Nanobody side chains at the surface of a GFA family protein

Our target was a GFA family protein from Pseudomonadota, and its sequence may represent a single domain: MRYMGGCHCGNIEIEIDGELTAALSCNCSICSKKGALLWAVPHDRLKVRAVEEPARYLFNNHVIVHRFCAKCGMHPYGEDAAEQPGRSAYVNIRCLEEVDLASVPRVEFDGRSIL

The site combined a largely hydrophobic patch of strands with neighbouring loops that offered polar side chains and backbone groups. We began with this nanobody: QVQLVESGGGSVQAGGSLRLSCAASGRTSIPFNMAWFRQAPGKERENVAVIRLFDGSTYYAESVKGRFTISRDNAKNTVYLQMNSLKPEDTAVYYCAARLPPFGPITLEDKYDYWGQGTQVTVSS

Predicted starting complex, target first:
């Protein structure tokens, strides 16, 4: 199935091909603040178009690059910083169109204890 | 916690096939990824295959692509590695591994939290 989404102002548009069966709910310091529900996909299944390059934020050993719109502040996706085999993208499903969030099972992950 | 038990290893002639199984048990959350790694004598442990349990997507090391298939049986909480067209260089101890968080490249062994004890695969020429 193909999903479309992006930020609020239209600067960042995303397209994902895959099956959305569950989302990660993480309590780590950044996830708890932005309230993201994450869908991990192979990086090549995520296509991104943007008028202005999505802003980037890294913290905590710089494993994940958090991508956000500098204009409207929305965080449509993140991606592994390392560009090597097995690279993943992490889609914030709150930014996807026509997704009934209540119907998506959530897997709780204690990132505070592990990360 | 997740406990992983491998089975199905053994000896086989080159060109033959084996199927490894990794049974997962425990009262923890379902892992996001399960993988097979292998370690040949005198070599570092390397990733062989990964399956993402959410969407079933897979990854294979170049050395095994087209010959090995990773698959899952959710009803049995079991992941399989079907190994066809085996070569002597496939001889190794094969480990099943699992990780709870999906963060970071799926091929890196330091991202895997749970490991089985390993099962020996020997391929004779």
């Amino acid at each position: 199935m193909r999903y479309m989404g992006g930020c609020h102002c239209g600067n960042i548009e995303i397209e994902i091909d895959g099956e959305l069966t569950a989302a990660l709910s993480c309590n780590c310091s950044i996830c708890s603040k932005k309230g993201a529900l994450l869908w991990a996909v192979p990086h090549d299944r995520l296509k991104v178009r943007a008028v202005e390059e999505p802003a980037r934020y890294l913290f905590n050993n710089h494993v994940i690059v958090h991508r956000f719109c500098a204009k409207c502040g929305m965080h449509p996706y993140g991606e592994d910083a390392a560009e090597q085999p097995g690279r993943s993208a992490y889609v914030n499903i709150r930014c996807l169109e026509e997704v009934d969030l209540a119907s998506v099972p959530r897997v709780e992950f204690d990132g505070r204890s592990i990360l | 916690q997740v406990q992983l038990v491998e089975s199905g290893g053994g000896s086989v002639q080159a060109g033959g096939s084996l199927r490894l199984s990794c049974a997962a048990s425990g009262r923890t959350s379902i892992p996001f990824n399960m993988a097979w790694f292998r370690q040949a004598p005198g070599k570092e442990r390397e990733n062989v295959a990964v399956i993402r349990l959410f969407d079933g997507s897979t990854y294979y090391a170049e050395s095994v692509k087209g010959r090995f298939t990773i698959s899952r049986d959710n009803a049995k909480n079991t992941v399989y590695l079907q190994m066809n067209s085996l070569k002597p260089e496939d001889t190794a101890v094969y480990y099943c591994a699992a990780r709870l968080p999906p963060f970071g490249p799926i091929t890196l062994e330091d991202k895997y939290d749970y490991w089985g004890q390993g099962t020996q695969v020997t391929v004779s020429s």

Nothing here was measured: the structures were predicted, and every verdict on binding was inferred from them. Numbering runs sequentially along each chain and follows no antibody scheme. Each design was made from, and compared with, the current lead, initially the starting nanobody.

The first swap was F103->L in the binder's CDR3, where the phenylalanine lay among target residues L24, L38, I64, Y90 and L115. This design was predicted to bind far more weakly. No reliable pose emerged, and leucine probably could not fill that hydrophobic pocket as the ring had.

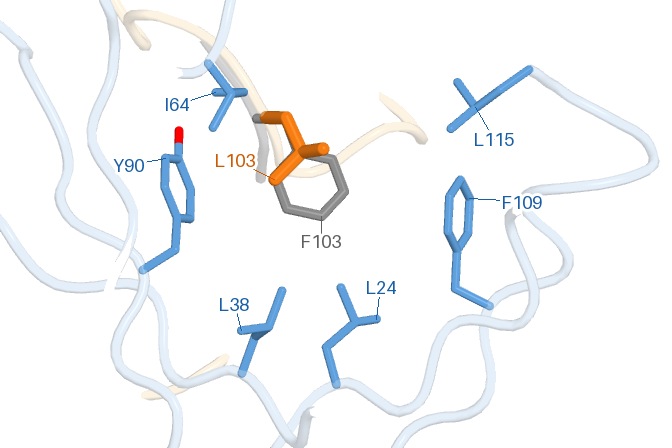
F103->L is shown with the old side chain gray, the new one orange, and target L24, L38, I64, Y90 and L115 blue. The close-ups each come from a single predicted structure, whose polar contacts are dashed; the text follows the consensus of the predictions, so the two can differ.

Next came L100->V + G104->K in CDR3. The leucine grazed target F109, and the glycine backbone hydrogen-bonded to target D80 and Y90. The pair was predicted to diminish binding greatly, leaving the pose uncertain. Lysine may have crowded those bonds, though neither swap was tested alone.

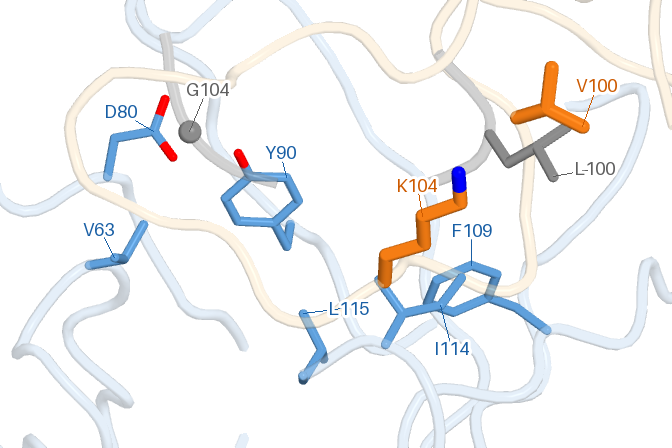
L100->V + G104->K is laid onto the earlier pose, near target D80, Y90 and F109.

I106->T changed a CDR3 residue that rested against target G86 and shared a backbone hydrogen bond with it. Much weaker binding was predicted, with no dependable placement. Threonine can make the same backbone bond, so isoleucine's larger nonpolar surface probably mattered.

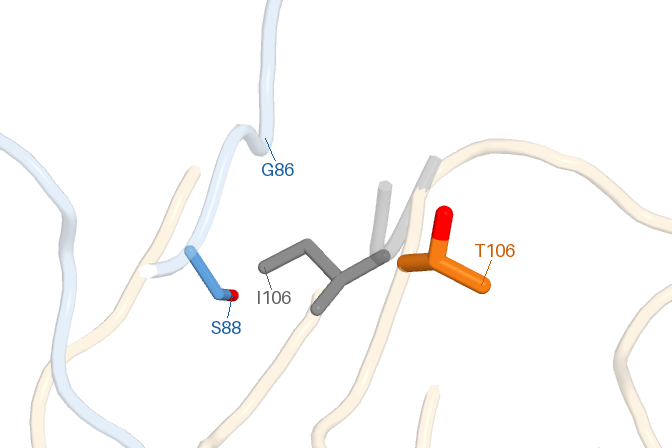
I106->T is overlaid on the earlier pose beside target G86 and S88.

G104->L put a hydrophobic side chain on the glycine that bonded to target D80 and Y90. The nanobody was predicted to bind far more weakly and could not be placed with confidence. That close backbone approach may require glycine's small size or flexibility.

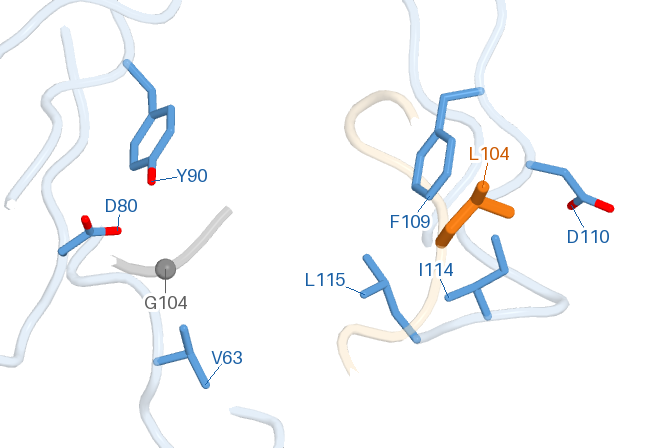
G104->L is set onto the earlier pose, with target V63, D80 and Y90.

In T107->I, the original CDR3 threonine touched target P85 and hydrogen-bonded to its backbone. The swap was predicted to diminish binding. The pose was uncertain, but isoleucine lacks a hydroxyl, making loss of that bond a plausible cause.

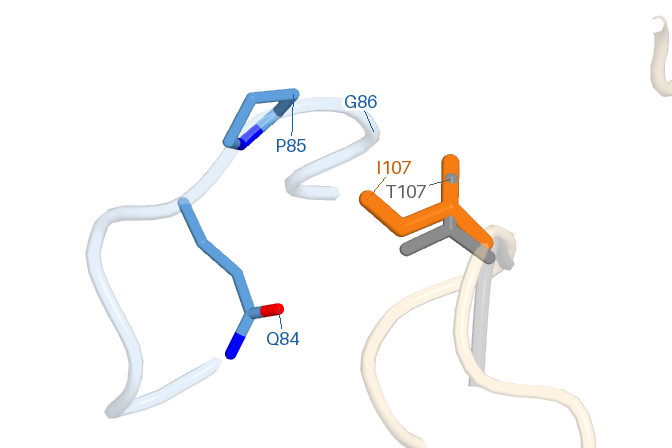
T107->I appears beside target Q84, P85 and G86.

F103->Y + L108->S altered both the ring in the hydrophobic pocket and a CDR3 leucine lying against target Q84. This design was predicted to bind more weakly, without a trustworthy pose. Burying a hydroxyl, losing the leucine's packing, or both could have been responsible.

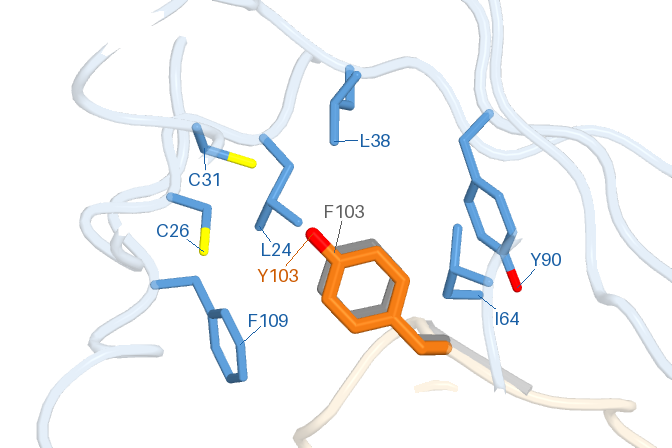
F103->Y is drawn among target L24, L38, I64 and Y90.

K111->R replaced a CDR3 lysine that only brushed target V63. Predicted binding was essentially unchanged, and the starting nanobody remained the current lead. Arginine kept the charge and made fuller contact with V63, which apparently added little.

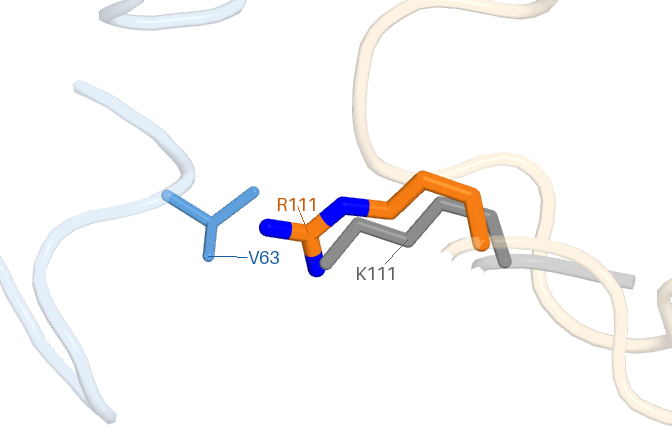
K111->R is shown next to target V63.

F103->A cut the ring that met target L24, L38, I64, Y90 and L115 back to a methyl group. This was predicted to diminish binding sharply. No convincing complex resulted, presumably because alanine left the pocket mostly empty.

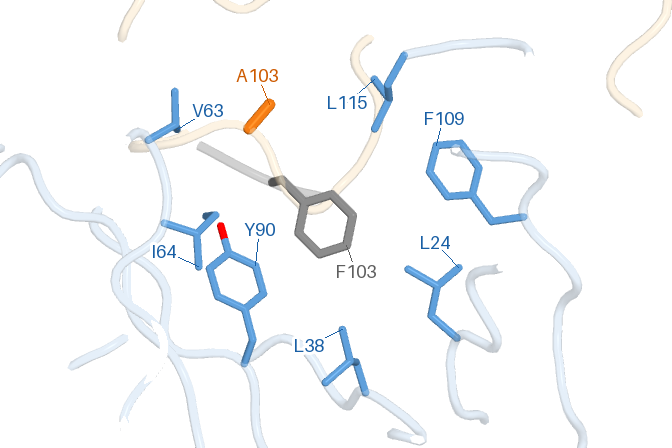
F103->A appears with target L24, L38, I64, Y90 and L115.

With L108->H, the leucine against target Q84 became a polar ring. The design was predicted to bind much more weakly. Histidine may have fitted poorly, but with the pose unsettled, contacts could not explain so large an effect.

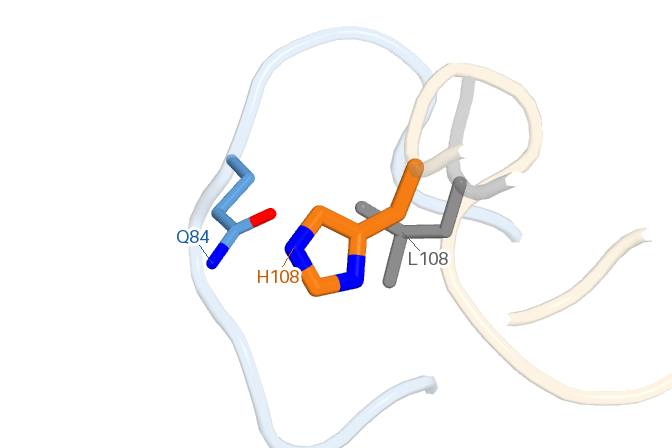
L108->H is drawn beside target Q84.

F32->Q + F54->M involved the other loops. In CDR1, F32 touched target L24 and V107, while in CDR2, F54 touched target A22 and V107 and hydrogen-bonded through its backbone to T21. Together the swaps were predicted to boost binding, and this became the current lead. Q32 only skimmed V107, while M54 kept the T21 bond and lay along A22, A23 and L24. The loops may have shared this surface more comfortably, but neither swap could be credited alone.

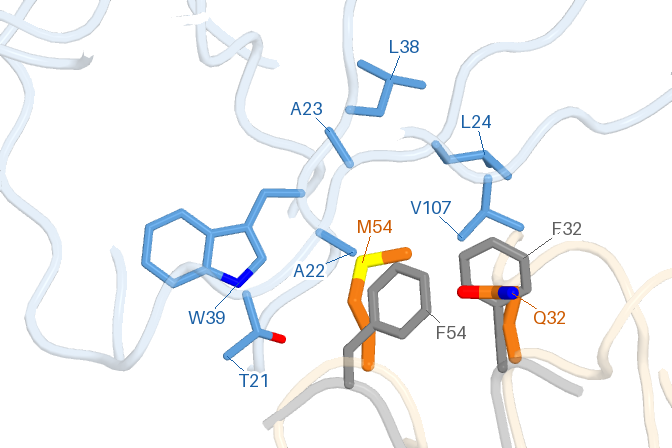
F32->Q + F54->M is shown with target T21, A22, A23, L24 and V107.

On that background, G104->Y placed an aromatic ring at the glycine bonded to target D80 and Y90. The result was predicted to bind far more weakly. Tyrosine reached target V63, but both hydrogen bonds vanished. Binder T107 and L108 also lost their packing against target P85 and Q84, although binder Y59 gained target G86. A bulky side chain probably displaced the loop, which would also fit the lysine and leucine results.

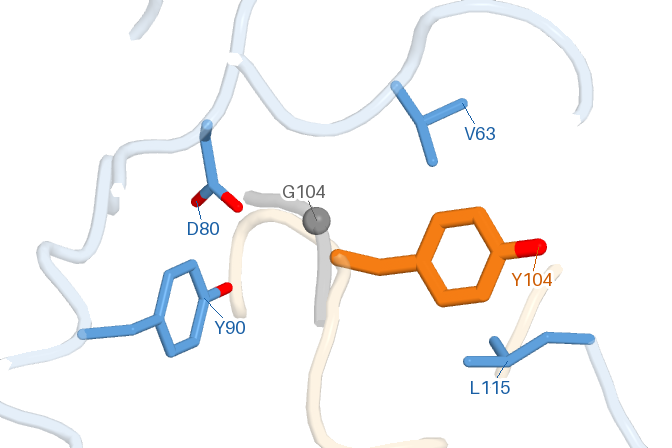
G104->Y appears near target V63, D80, Y90 and L115.

P101->S exchanged a CDR3 proline that leaned on target F109. This design was predicted to bind more tightly and took over as the current lead. Serine kept that contact while its neighbours shifted: binder L100 moved from target F109 to I114, and binder P102 traded target A40 for F109. Binder M54 also gained target V107. Releasing proline's backbone constraint may have let the loop settle better.

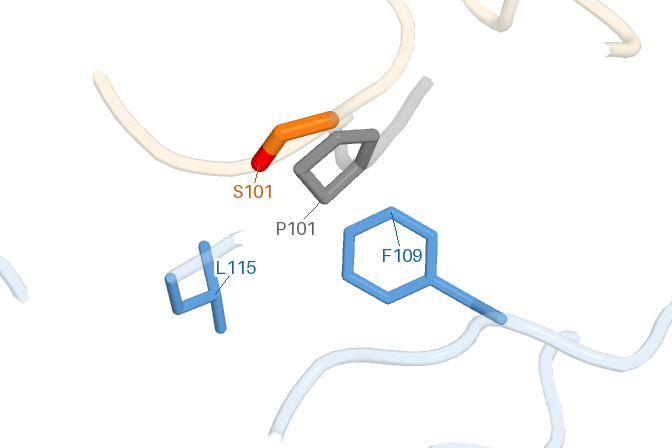
P101->S is drawn with target F109 and L115.

F103->I replaced the ring that now contacted target L24, L38, I64, Y90, F109 and L115. It was predicted to diminish binding severely. Isoleucine retained I64, Y90 and L115 but lost the rest, suggesting that a hydrophobic side chain also needed the ring's reach and shape.

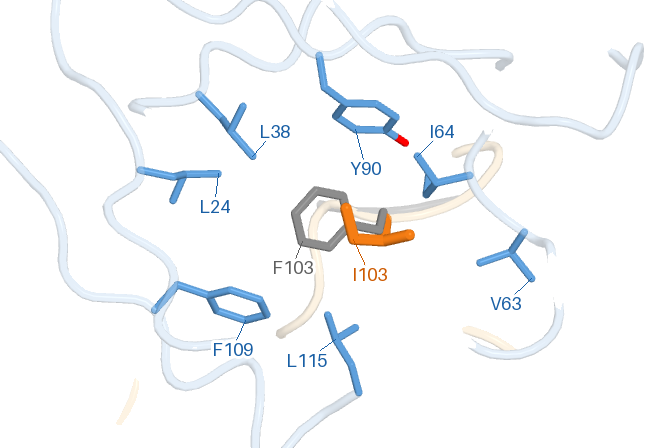
F103->I is shown amid target L24, L38, I64, Y90, F109 and L115.

M54->F returned the original CDR2 residue to a spot where methionine touched target A22, A23 and V107 and made a backbone hydrogen bond to T21. The nanobody was predicted to bind more tightly, making it the current lead. The ring gave up the T21 bond but kept the other contacts and added L24 and A40. Binder Q32 gained target F109, binder R52 moved from target P42 to A40, and binder S57 and Y59 left target P42 and P85. Broader hydrophobic coverage probably outweighed the losses.

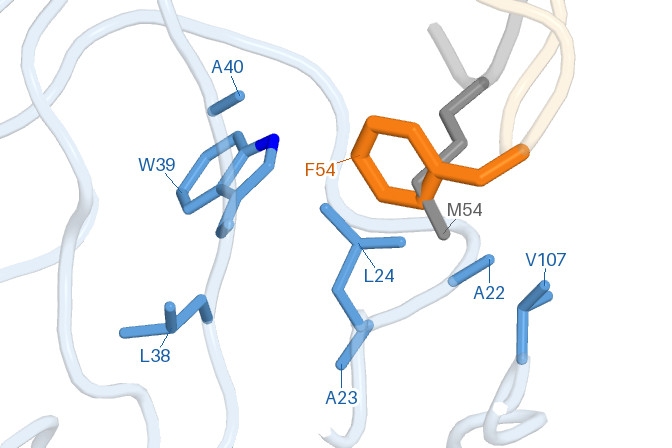
M54->F appears against target A22, A23, L24, A40 and V107.

F54->V + P102->M changed that same ring along with the CDR3 proline contacting target L24 and F109. The combination was predicted to bind much more weakly. Valine held only V107, while methionine touched target L24, A40 and Y90 and made a backbone hydrogen bond to Y90. Lost coverage at position 54 was a plausible cause, though replacing the proline may have contributed.

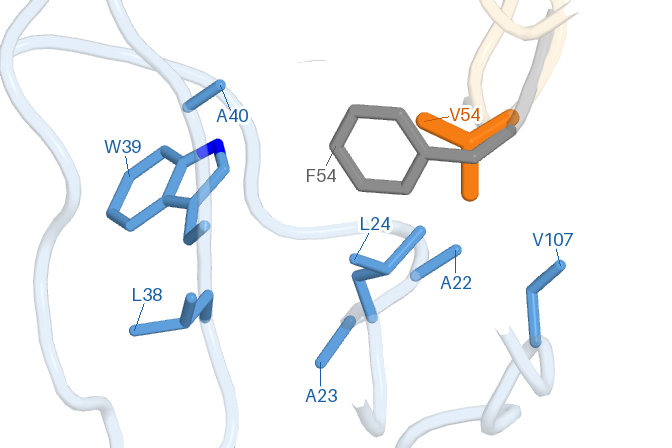
F54->V is drawn with target A22, A23, L24, A40 and V107.

In L100->I + P105->H, both in CDR3, the leucine had rested on target I114 and the proline on target D80 and A82. These swaps were predicted to diminish binding greatly. Isoleucine kept I114. Histidine kept the proline's partners, added target Q84, G86 and R87, and formed hydrogen bonds with D80 and A82, while binder Y59 gained G86. These added contacts did not explain the outcome, though the proline may have been holding the loop in shape.

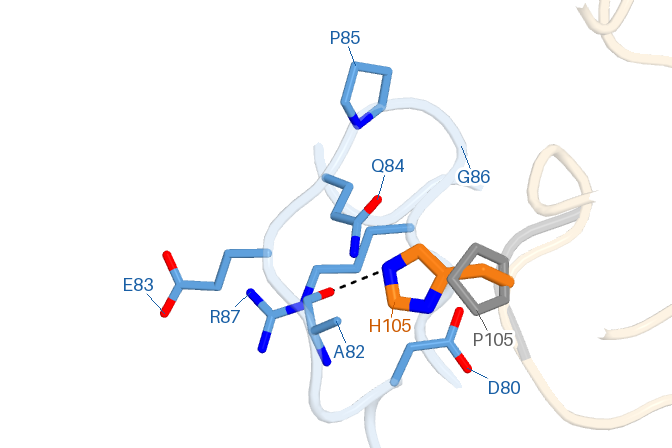
P105->H is shown beside target D80, A82, Q84, G86 and R87.

The best design overall carried F32->Q + P101->S, with phenylalanine restored at position 54. It had a confidently modelled interface and was predicted to bind far more tightly than the starting nanobody. Its sequence was: QVQLVESGGGSVQAGGSLRLSCAASGRTSIPQNMAWFRQAPGKERENVAVIRLFDGSTYYAESVKGRFTISRDNAKNTVYLQMNSLKPEDTAVYYCAARLSPFGPITLEDKYDYWGQGTQVTVSS

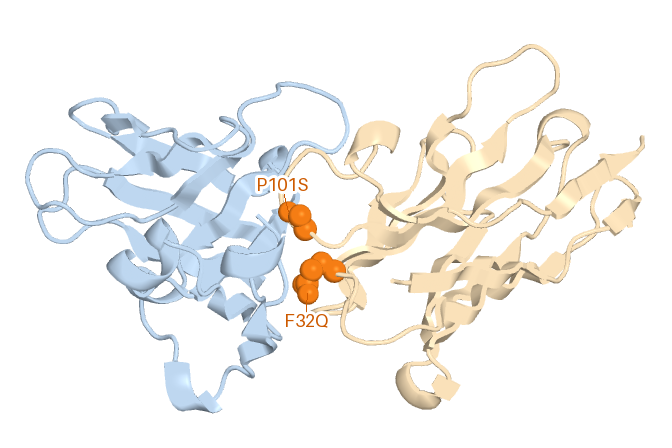
The whole final complex shows the target in pale blue and the binder in pale orange, with the side chains from F32->Q + P101->S as orange spheres.

So what did this target want? The predictions favored phenylalanine at binder position 103, reaching target L38, I64, Y90 and L115, and another at 54, spread across target A22, A23, L24, A40 and V107. They favored glycine at 104, its backbone bonded to target D80 and Y90. Along the target's Q84 to G86 loop, they favored keeping the binder's nonpolar I106 and L108 and the hydroxyl of T107.

The predictions also preferred serine to proline at binder position 101. Support for glutamine at 32 and prolines at 102 and 105 was less direct, since those positions changed only in paired swaps. The things to avoid were smaller aliphatic residues at 103, bulk at 104, polar replacements at 106 or 108, and the assumption that more contacts must mean tighter predicted binding.